# Mutating a minibinder against a DUF3253 domain-containing protein

The target is a DUF3253 domain-containing protein.

Target sequence: MQASKSPFTRSPTLDTVLMIERAIEKHSGKFSRREIWKSLPRKVMWQTYLVAIDYLESINKIAVDREGRLAYIWNPGLAKKLAKRQEIKL

Starting binder: PSEEQIKQILTQARFLFVQKIEKNGGKVSKEQRDEFEKKVKAAAEELIAGLDKEEFVEKVIKAAKEVFGDKYEKAFNFLKEYLKIALNQ

In silico complex, binder last:
């Protein structure tokens, strides 16, 4: 439902989300939200950028530590292997 | 795995491991996070230089217990299995 967006916030385009994802992967574990944002090859409004971050976090592609650094954690093949081994070991 | 793959694996493992501690009711301080990161990075240099993978995993688990204490058995088991699978793909 589109009605939940603020008057000054737009959903990022898919290309924008992918660009942000690649930047986080490149600097995984090293950069804060603001540092990633400053590193982007083209400007994105801060609020739109945060929507992309929230999305990527919600689908478990990135994690944020309490120091504010972002890591790229997307590894579904490994996650599947871990779930399988832990079930067997129980 | 390449040096770049090792670094990626270890960053993922550190972040996910701390999340496991926090989900199990643990609190992780900035000092603990920084100390663990330092110890893991030091062990990673040894792995890249040729340290046996099983010995490396044991070093990381030992470092985790030194930093966080012994009470997070599920998180330690997760970290151990994560590293074993990721490094032996």
């Amino acid at each position: 439902m589109q009605a939940s967006k603020s008057p000054f916030t737009r959903s990022p385009t898919l290309d924008t989300v992918l660009m942000i994802e690649r930047a986080i992967e490149k600097h995984s574990g090293k950069f804060s939200r603001r540092e990633i944002w400053k590193s982007l090859p083209r400007k994105v409004m801060w609020q739109t950028y945060l929507v992309a971050i929230d999305y990527l976090e919600s689908i478990n592609k990135i994690a944020v530590d309490r120091e504010g650094r972002l890591a790229y954690i997307w590894n579904p093949g490994l996650a599947k292997k871990l779930a399988k081994r832990q079930e067997i070991k129980l | 795995p390449s040096e770049e793959q090792i670094k990626q694996i270890l960053t993922q493992a550190r972040f996910l491991f701390v999340q496991k501690i926090e989900k199990n009711g643990g609190k992780v301080s900035k000092e603990q996070r920084d100390e663990f990161e330092k110890k893991v990075k030091a062990a990673a240099e040894e792995l890249i230089a040729g340290l046996d993978k099983e010995e490396f995993v044991e070093k990381v688990i030992k470092a985790a217990k030194e930093v966080f204490g012994d009470k997070y058995e599920k998180a330690f088991n997760f970290l151990k299995e994560y590293l074993k699978i990721a490094l032996n793909q």

Every structure and outcome here comes from computational prediction, and none has been measured.

## Isoleucine 85 to glutamate

Q: With the starting binder as the template, what does changing isoleucine 85 to glutamate do?

A: The mutant is predicted to bind far worse. In binder helix 4, Ile85 lies against target Leu78, Lys81, Leu82 and Arg85. Glutamate keeps Leu78 and forms a salt bridge with Arg85, which apparently cannot make up for the lost hydrophobic packing.

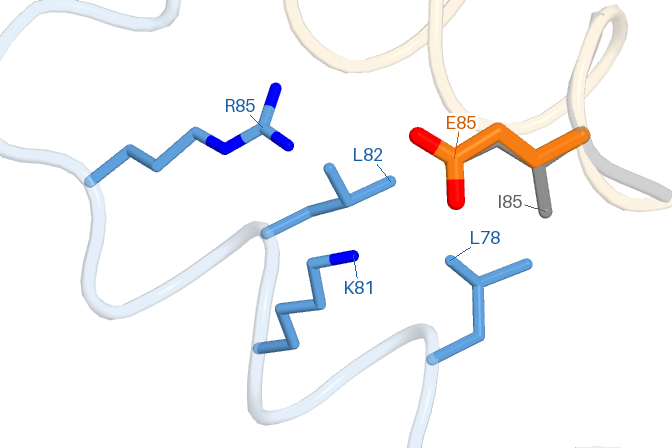
Isoleucine 85 (gray) to glutamate (orange), with target Leu78, Lys81, Leu82 and Arg85 in blue and the old binder overlaid on the new pose. Dashes in these pictures mark polar contacts in a single prediction; a bond that most other predictions lack is treated as absent in the text.

## Lysine 30 to asparagine

Q: What happens on changing lysine 30 to asparagine in binder helix 2?

A: The predicted loss is large. Binder Lys30 rests against target Glu67, where a long, positive side chain plausibly suits the acidic surface. The mutant cannot be placed reliably on the target, so its contacts are unknown.

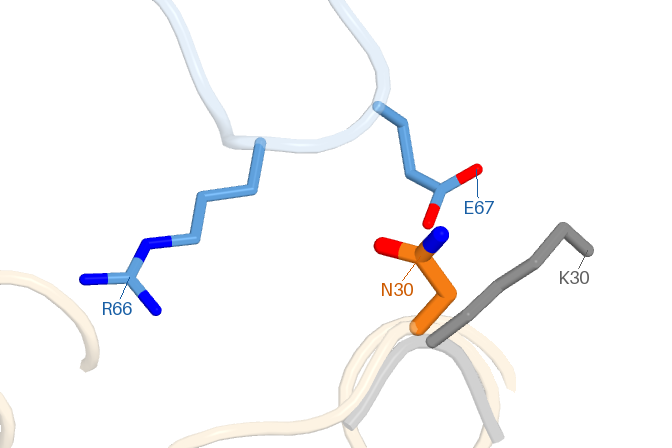
Lysine 30 to asparagine near target Arg66 and Glu67, with the mutant overlaid on the template's pose.

## Phenylalanine 78 to valine

Q: How does phenylalanine 78 to valine fare in binder helix 4?

A: It scores below the template. Phe78 only grazes target Leu82, and valine has no lasting contact with the target. The ring may cover a hydrophobic edge or support the binder's own fold.

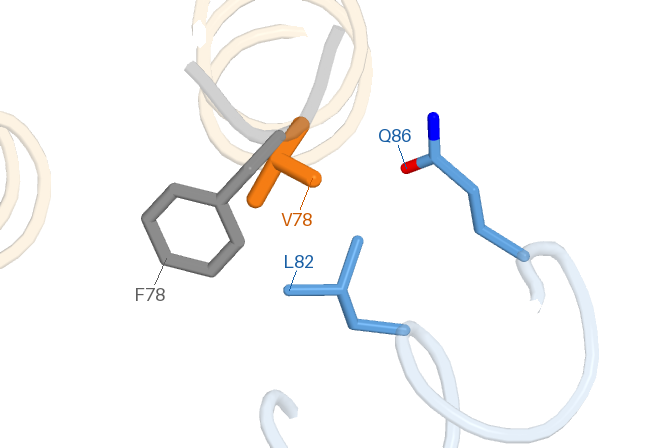
Phenylalanine 78 to valine, with target Leu82 and Gln86.

## Valine 18 to tyrosine

Q: What about valine 18 to tyrosine in binder helix 1?

A: The calculation strongly disfavors it. Valine makes no consistent target contact, and tyrosine merely brushes target Asp65. Nearby, binder Phe15 trades its contact with target Leu70 for one with Val64, so the added bulk may disturb how that neighbor sits.

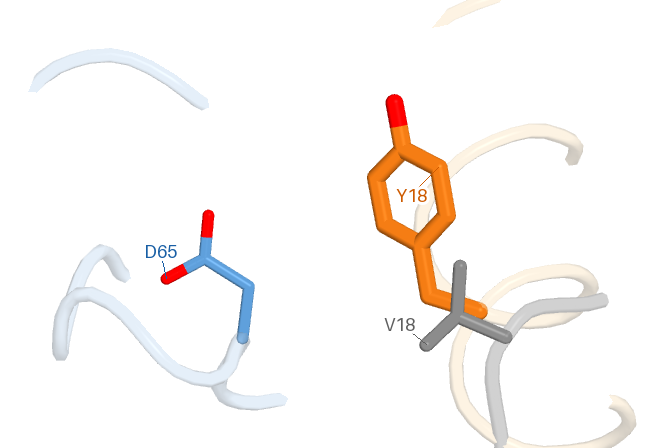
Valine 18 to tyrosine beside target Asp65.

## Lysine 30 to glycine

Q: How does the binder respond to changing lysine 30 to glycine?

A: It is predicted to bind much worse. Contact with target Glu67 almost vanishes, and binder Phe15 loses target Leu70. Glycine and asparagine both lack lysine's reach and positive charge, suggesting that one or both properties matter here.

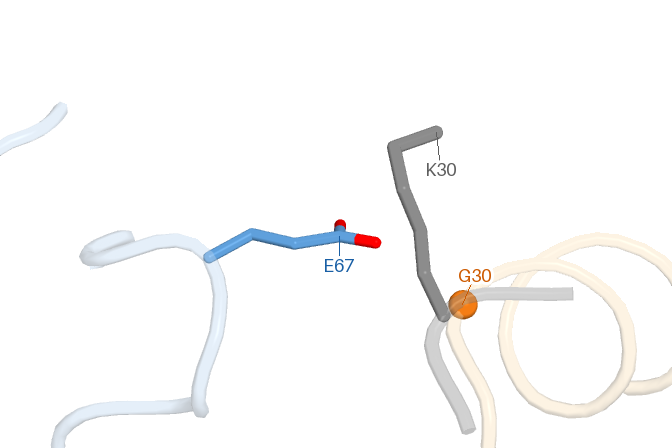
Lysine 30 to glycine beside target Glu67.

## Isoleucine 85 to methionine

Q: Where does isoleucine 85 to methionine rank?

A: This mutant scores below the template. Methionine still meets target Leu78, Leu82 and Arg85, but no longer Lys81. The penalty is milder than with glutamate, consistent with a site that prefers a hydrophobic residue and fits isoleucine's branched shape better than a flexible chain.

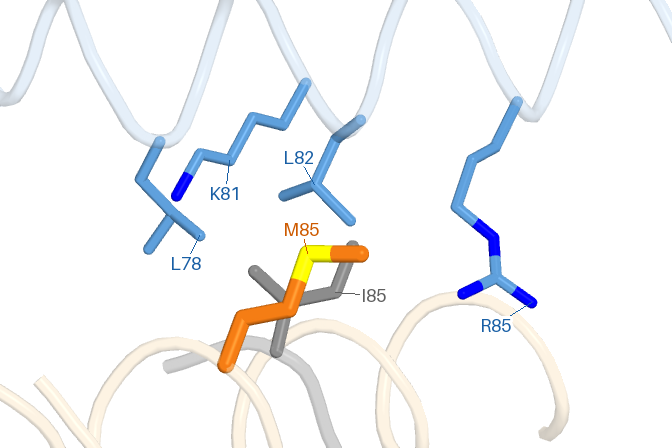
Isoleucine 85 to methionine among target Leu78, Lys81, Leu82 and Arg85.

## Lysine 41 to glutamate

Q: What follows from a charge reversal in binder helix 2, lysine 41 to glutamate?

A: The mutant is predicted to bind better and becomes the template. Lys41 has no stable partner on the target, whereas Glu41 forms a salt bridge with the target's Lys30. Binder Glu37 now pairs with that lysine too, and binder Ala86 gains contact with target Leu78. A better charge match is the likely explanation.

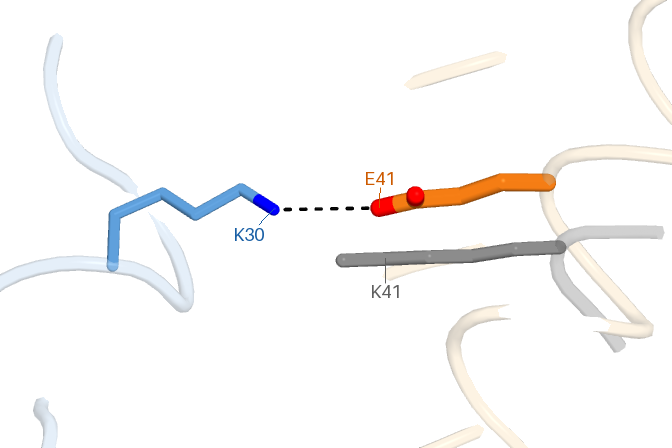
Lysine 41 to glutamate, with the target's Lys30.

## Glutamate 81 to glutamine

Q: What is the effect of glutamate 81 to glutamine in binder helix 4?

A: Predicted binding is about the same, so the template keeps Glu81. A salt bridge to target Arg85 becomes a hydrogen bond to the same residue, suggesting that the charge is dispensable here.

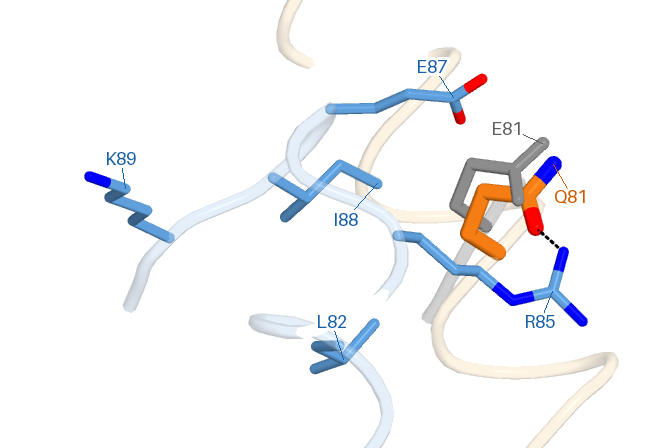
Glutamate 81 to glutamine near target Leu82, Arg85 and Lys89.

## Alanine 86 to asparagine

Q: How does alanine 86 to asparagine fare near the end of binder helix 4?

A: It brings a predicted loss. Alanine's contact with target Leu78 gives way to a hydrogen bond with target Asn75, while binder Ile85 loses target Leu82. The polar bond seems a poor exchange for close packing on this hydrophobic patch.

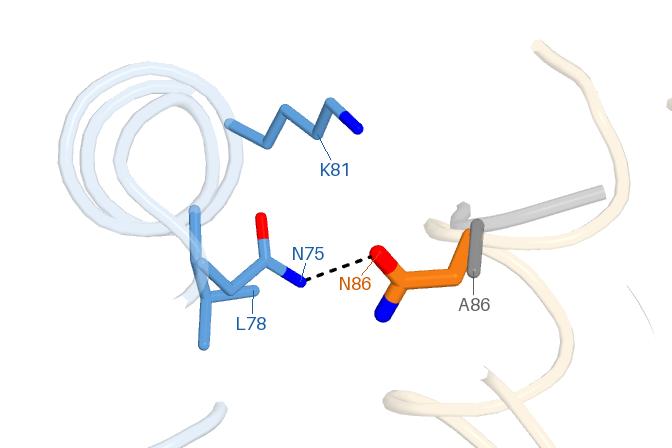
Alanine 86 to asparagine, with target Asn75, Leu78 and Lys81.

## Arginine 33 to valine

Q: What does arginine 33 to valine do in binder helix 2?

A: The mutation is disfavored by the calculation. Arginine lies against target Asp65, a plausible charge match, while valine meets target Arg66. Binder Val28 gains a backbone hydrogen bond to Arg66, but binder Glu22 stops packing against it, and binder Gln8 and Thr11 lose interactions with target Glu25 and Ser28, respectively. Binder Arg14 also approaches target Arg69, so repulsion may add to the cost.

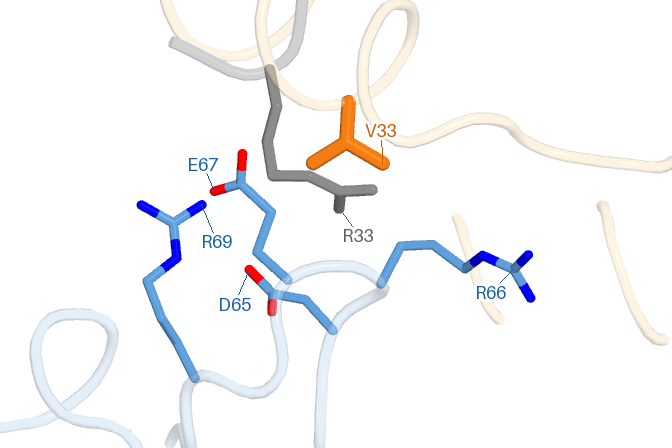
Arginine 33 to valine near target Asp65, Arg66, Glu67 and Arg69.

## Glutamine 12 to serine

Q: What happens with glutamine 12 to serine in binder helix 1?

A: There is a predicted gain, and serine joins the template. Gln12 touches target Ile73 and hydrogen-bonds to target Asn75 and the Tyr72 backbone. Serine keeps Ile73 but instead nestles against target Trp74 and bonds to its backbone. The short side chain may allow a closer fit, even though binder Gln8 loses its bond to target Glu25 and binder Ala86 leaves target Leu78.

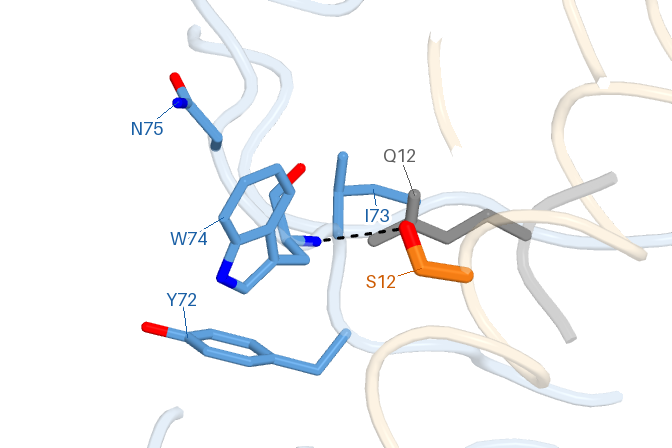
Glutamine 12 to serine beside target Tyr72, Ile73, Trp74 and Asn75.

## Serine 12 to threonine

Q: What difference does one methyl group make, in serine 12 to threonine?

A: The mutant is predicted to bind worse. Threonine retains target Ile73 but gives up Trp74, bonding to the Tyr72 backbone as glutamine does. A new salt bridge between binder Glu81 and target Lys89 does not rescue it. Perhaps, of these three residues, only serine is small enough to settle beside Trp74.

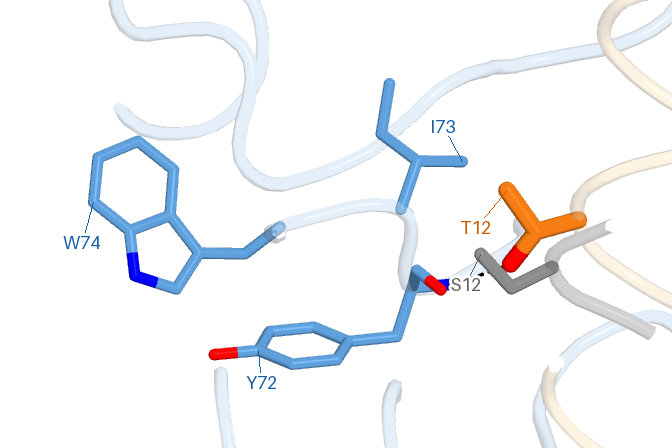
Serine 12 to threonine beside target Tyr72, Ile73 and Trp74.

## Lysine 74 to glutamate and isoleucine 85 to methionine

Q: What comes of pairing lysine 74 to glutamate with isoleucine 85 to methionine in binder helix 4?

A: The pair scores about level with the template, and neither is kept. Position 74 loses faint contacts with target Gln86 and Lys89, while position 85 holds target Leu78 but loses Leu82. Methionine alone is disfavored in the starting binder, but the template has since changed, so this does not show that Glu74 compensates.

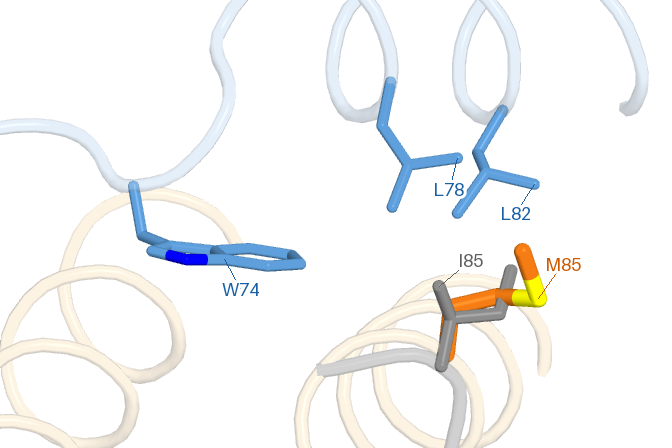
Isoleucine 85 to methionine, with target Trp74, Leu78 and Leu82.

## Tyrosine 82 to phenylalanine

Q: How does tyrosine 82 to phenylalanine, in binder helix 4, compare?

A: The prediction hardly moves, and tyrosine stays. Phenylalanine loses the hydrogen bond to the target's Trp74 backbone and the contact with Leu78, but still sits against Trp74, Ala79 and Leu82. The ring may do most of the work, though new contacts from binder Gln8 and Phe78 could mask a cost.

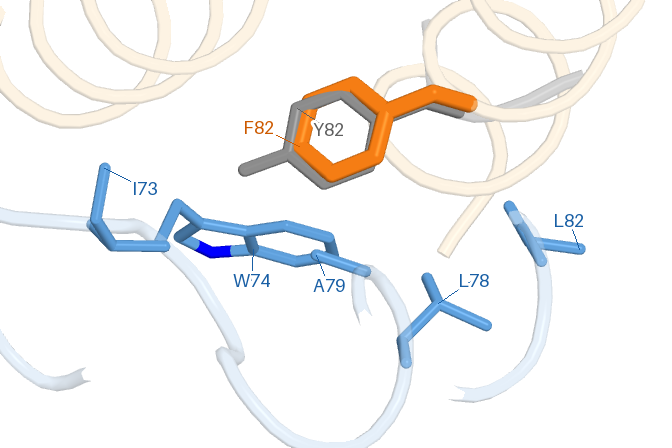
Tyrosine 82 to phenylalanine among target Trp74, Leu78, Ala79 and Leu82.

## Glutamine 8 to isoleucine

Q: And glutamine 8 to isoleucine in binder helix 1?

A: The calculation shows no clear preference, so the template stands. Glutamine skims target Glu25 and Tyr72, while isoleucine leans more firmly on Glu25. A hydrophobic side chain probably has little to gain beside a charged partner.

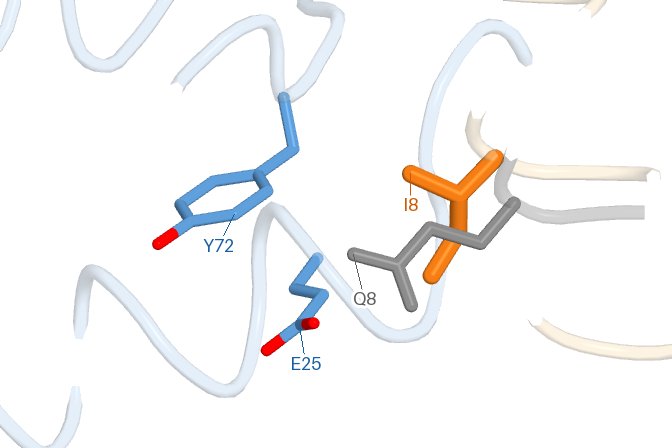
Glutamine 8 to isoleucine near target Glu25 and Tyr72.

## Glutamine 8 to asparagine and lysine 20 to leucine

Q: What do glutamine 8 to asparagine and lysine 20 to leucine do together in binder helix 1?

A: The mutant scores above the template, and both mutations are carried forward. Like glutamine, Asn8 makes only light contacts, here with target Glu25, Ser28 and Tyr72. Lys20 scarcely reaches target Ala83 and Gln86, whereas Leu20 settles against the hydrophobic Ile88 and Leu90 in the target's tail.

Binder Lys23 now touches target Leu90 and bonds to its backbone, and binder Asn24 meets target Ile88, although binder Glu81 loses its salt bridge to target Arg85. Gripping the tail plausibly explains the predicted gain, but neither mutation is tested alone.

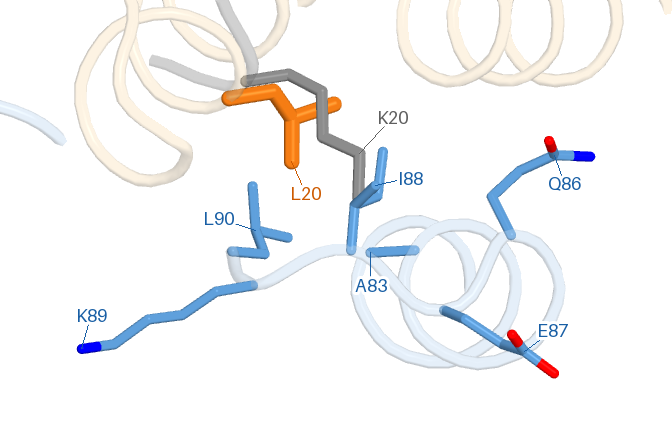
Lysine 20 to leucine, with target Ala83, Gln86, Ile88 and Leu90.

## Lysine 71 to isoleucine

Q: What is the effect of lysine 71 to isoleucine in a binder loop?

A: Predicted binding is essentially unchanged, and Lys71 remains. Neither side chain has a persistent contact with the target, which probably explains the indifference.

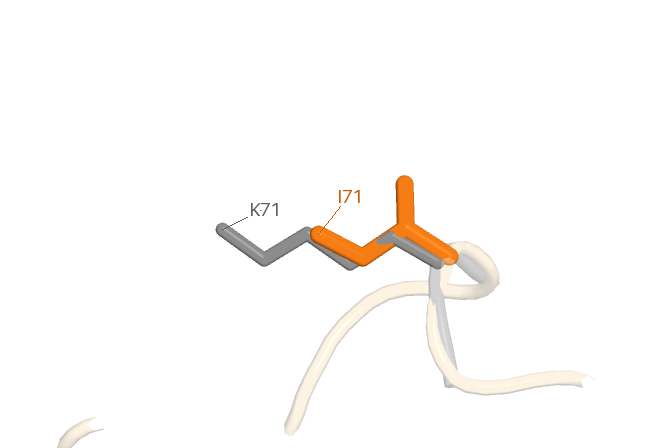
Lysine 71 to isoleucine, with no target residue near enough to draw.

## The best design

The top-ranked design combines lysine 41 to glutamate, glutamine 12 to serine, glutamine 8 to asparagine and lysine 20 to leucine. It is predicted to bind far better than the starting binder, and its interface is modelled with confidence.

Final sequence: PSEEQIKNILTSARFLFVQLIEKNGGKVSKEQRDEFEKKVEAAAEELIAGLDKEEFVEKVIKAAKEVFGDKYEKAFNFLKEYLKIALNQ

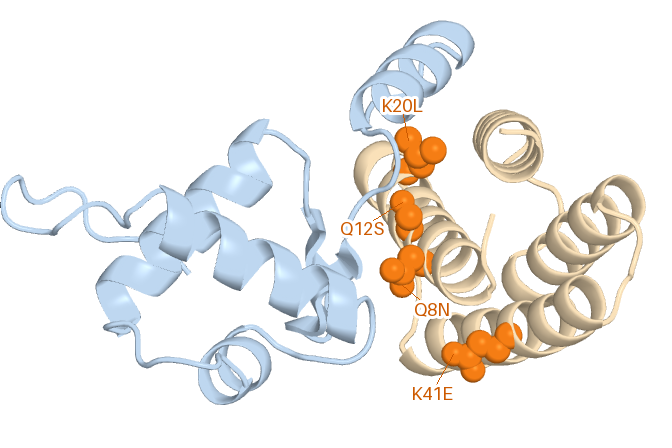
The final complex, with the target in pale blue, the binder in pale orange and side chains that differ from the start as orange spheres.

## What this target wants from a binder

The predictions favor a largely hydrophobic interface built from binder helices 1 and 4. In helix 1, Phe15 lies across target Gly29, Ala63, Asp65, Arg69, Leu70 and Ala71, and Leu16 meets target Ile73 and Leu90, though neither position is varied. Leucine at 20 appears to suit the target's hydrophobic tail. At 12, a small serine that bonds to the target's Trp74 backbone is preferred over glutamine or threonine.

Helix 4 covers the patch around target Trp74, Leu78, Ala79 and Leu82. Here the calculation favors phenylalanine at 78, isoleucine at 85 and a small alanine at 86, and accepts either tyrosine or phenylalanine at 82. In helix 2 it favors complementary charges: binder Lys30 and Arg33 near target Glu67 and Asp65, and glutamate at 41. The Glu41 salt bridge appears when that mutation is introduced, but is not among the final model's main contacts.

The predictions argue against shortening and neutralizing binder positions 30 and 33, putting a bulky ring at 18, shrinking 78, or trading hydrophobic packing at 85 and 86 for polar bonds. On this surface, a new salt bridge or hydrogen bond is no guarantee of a predicted gain.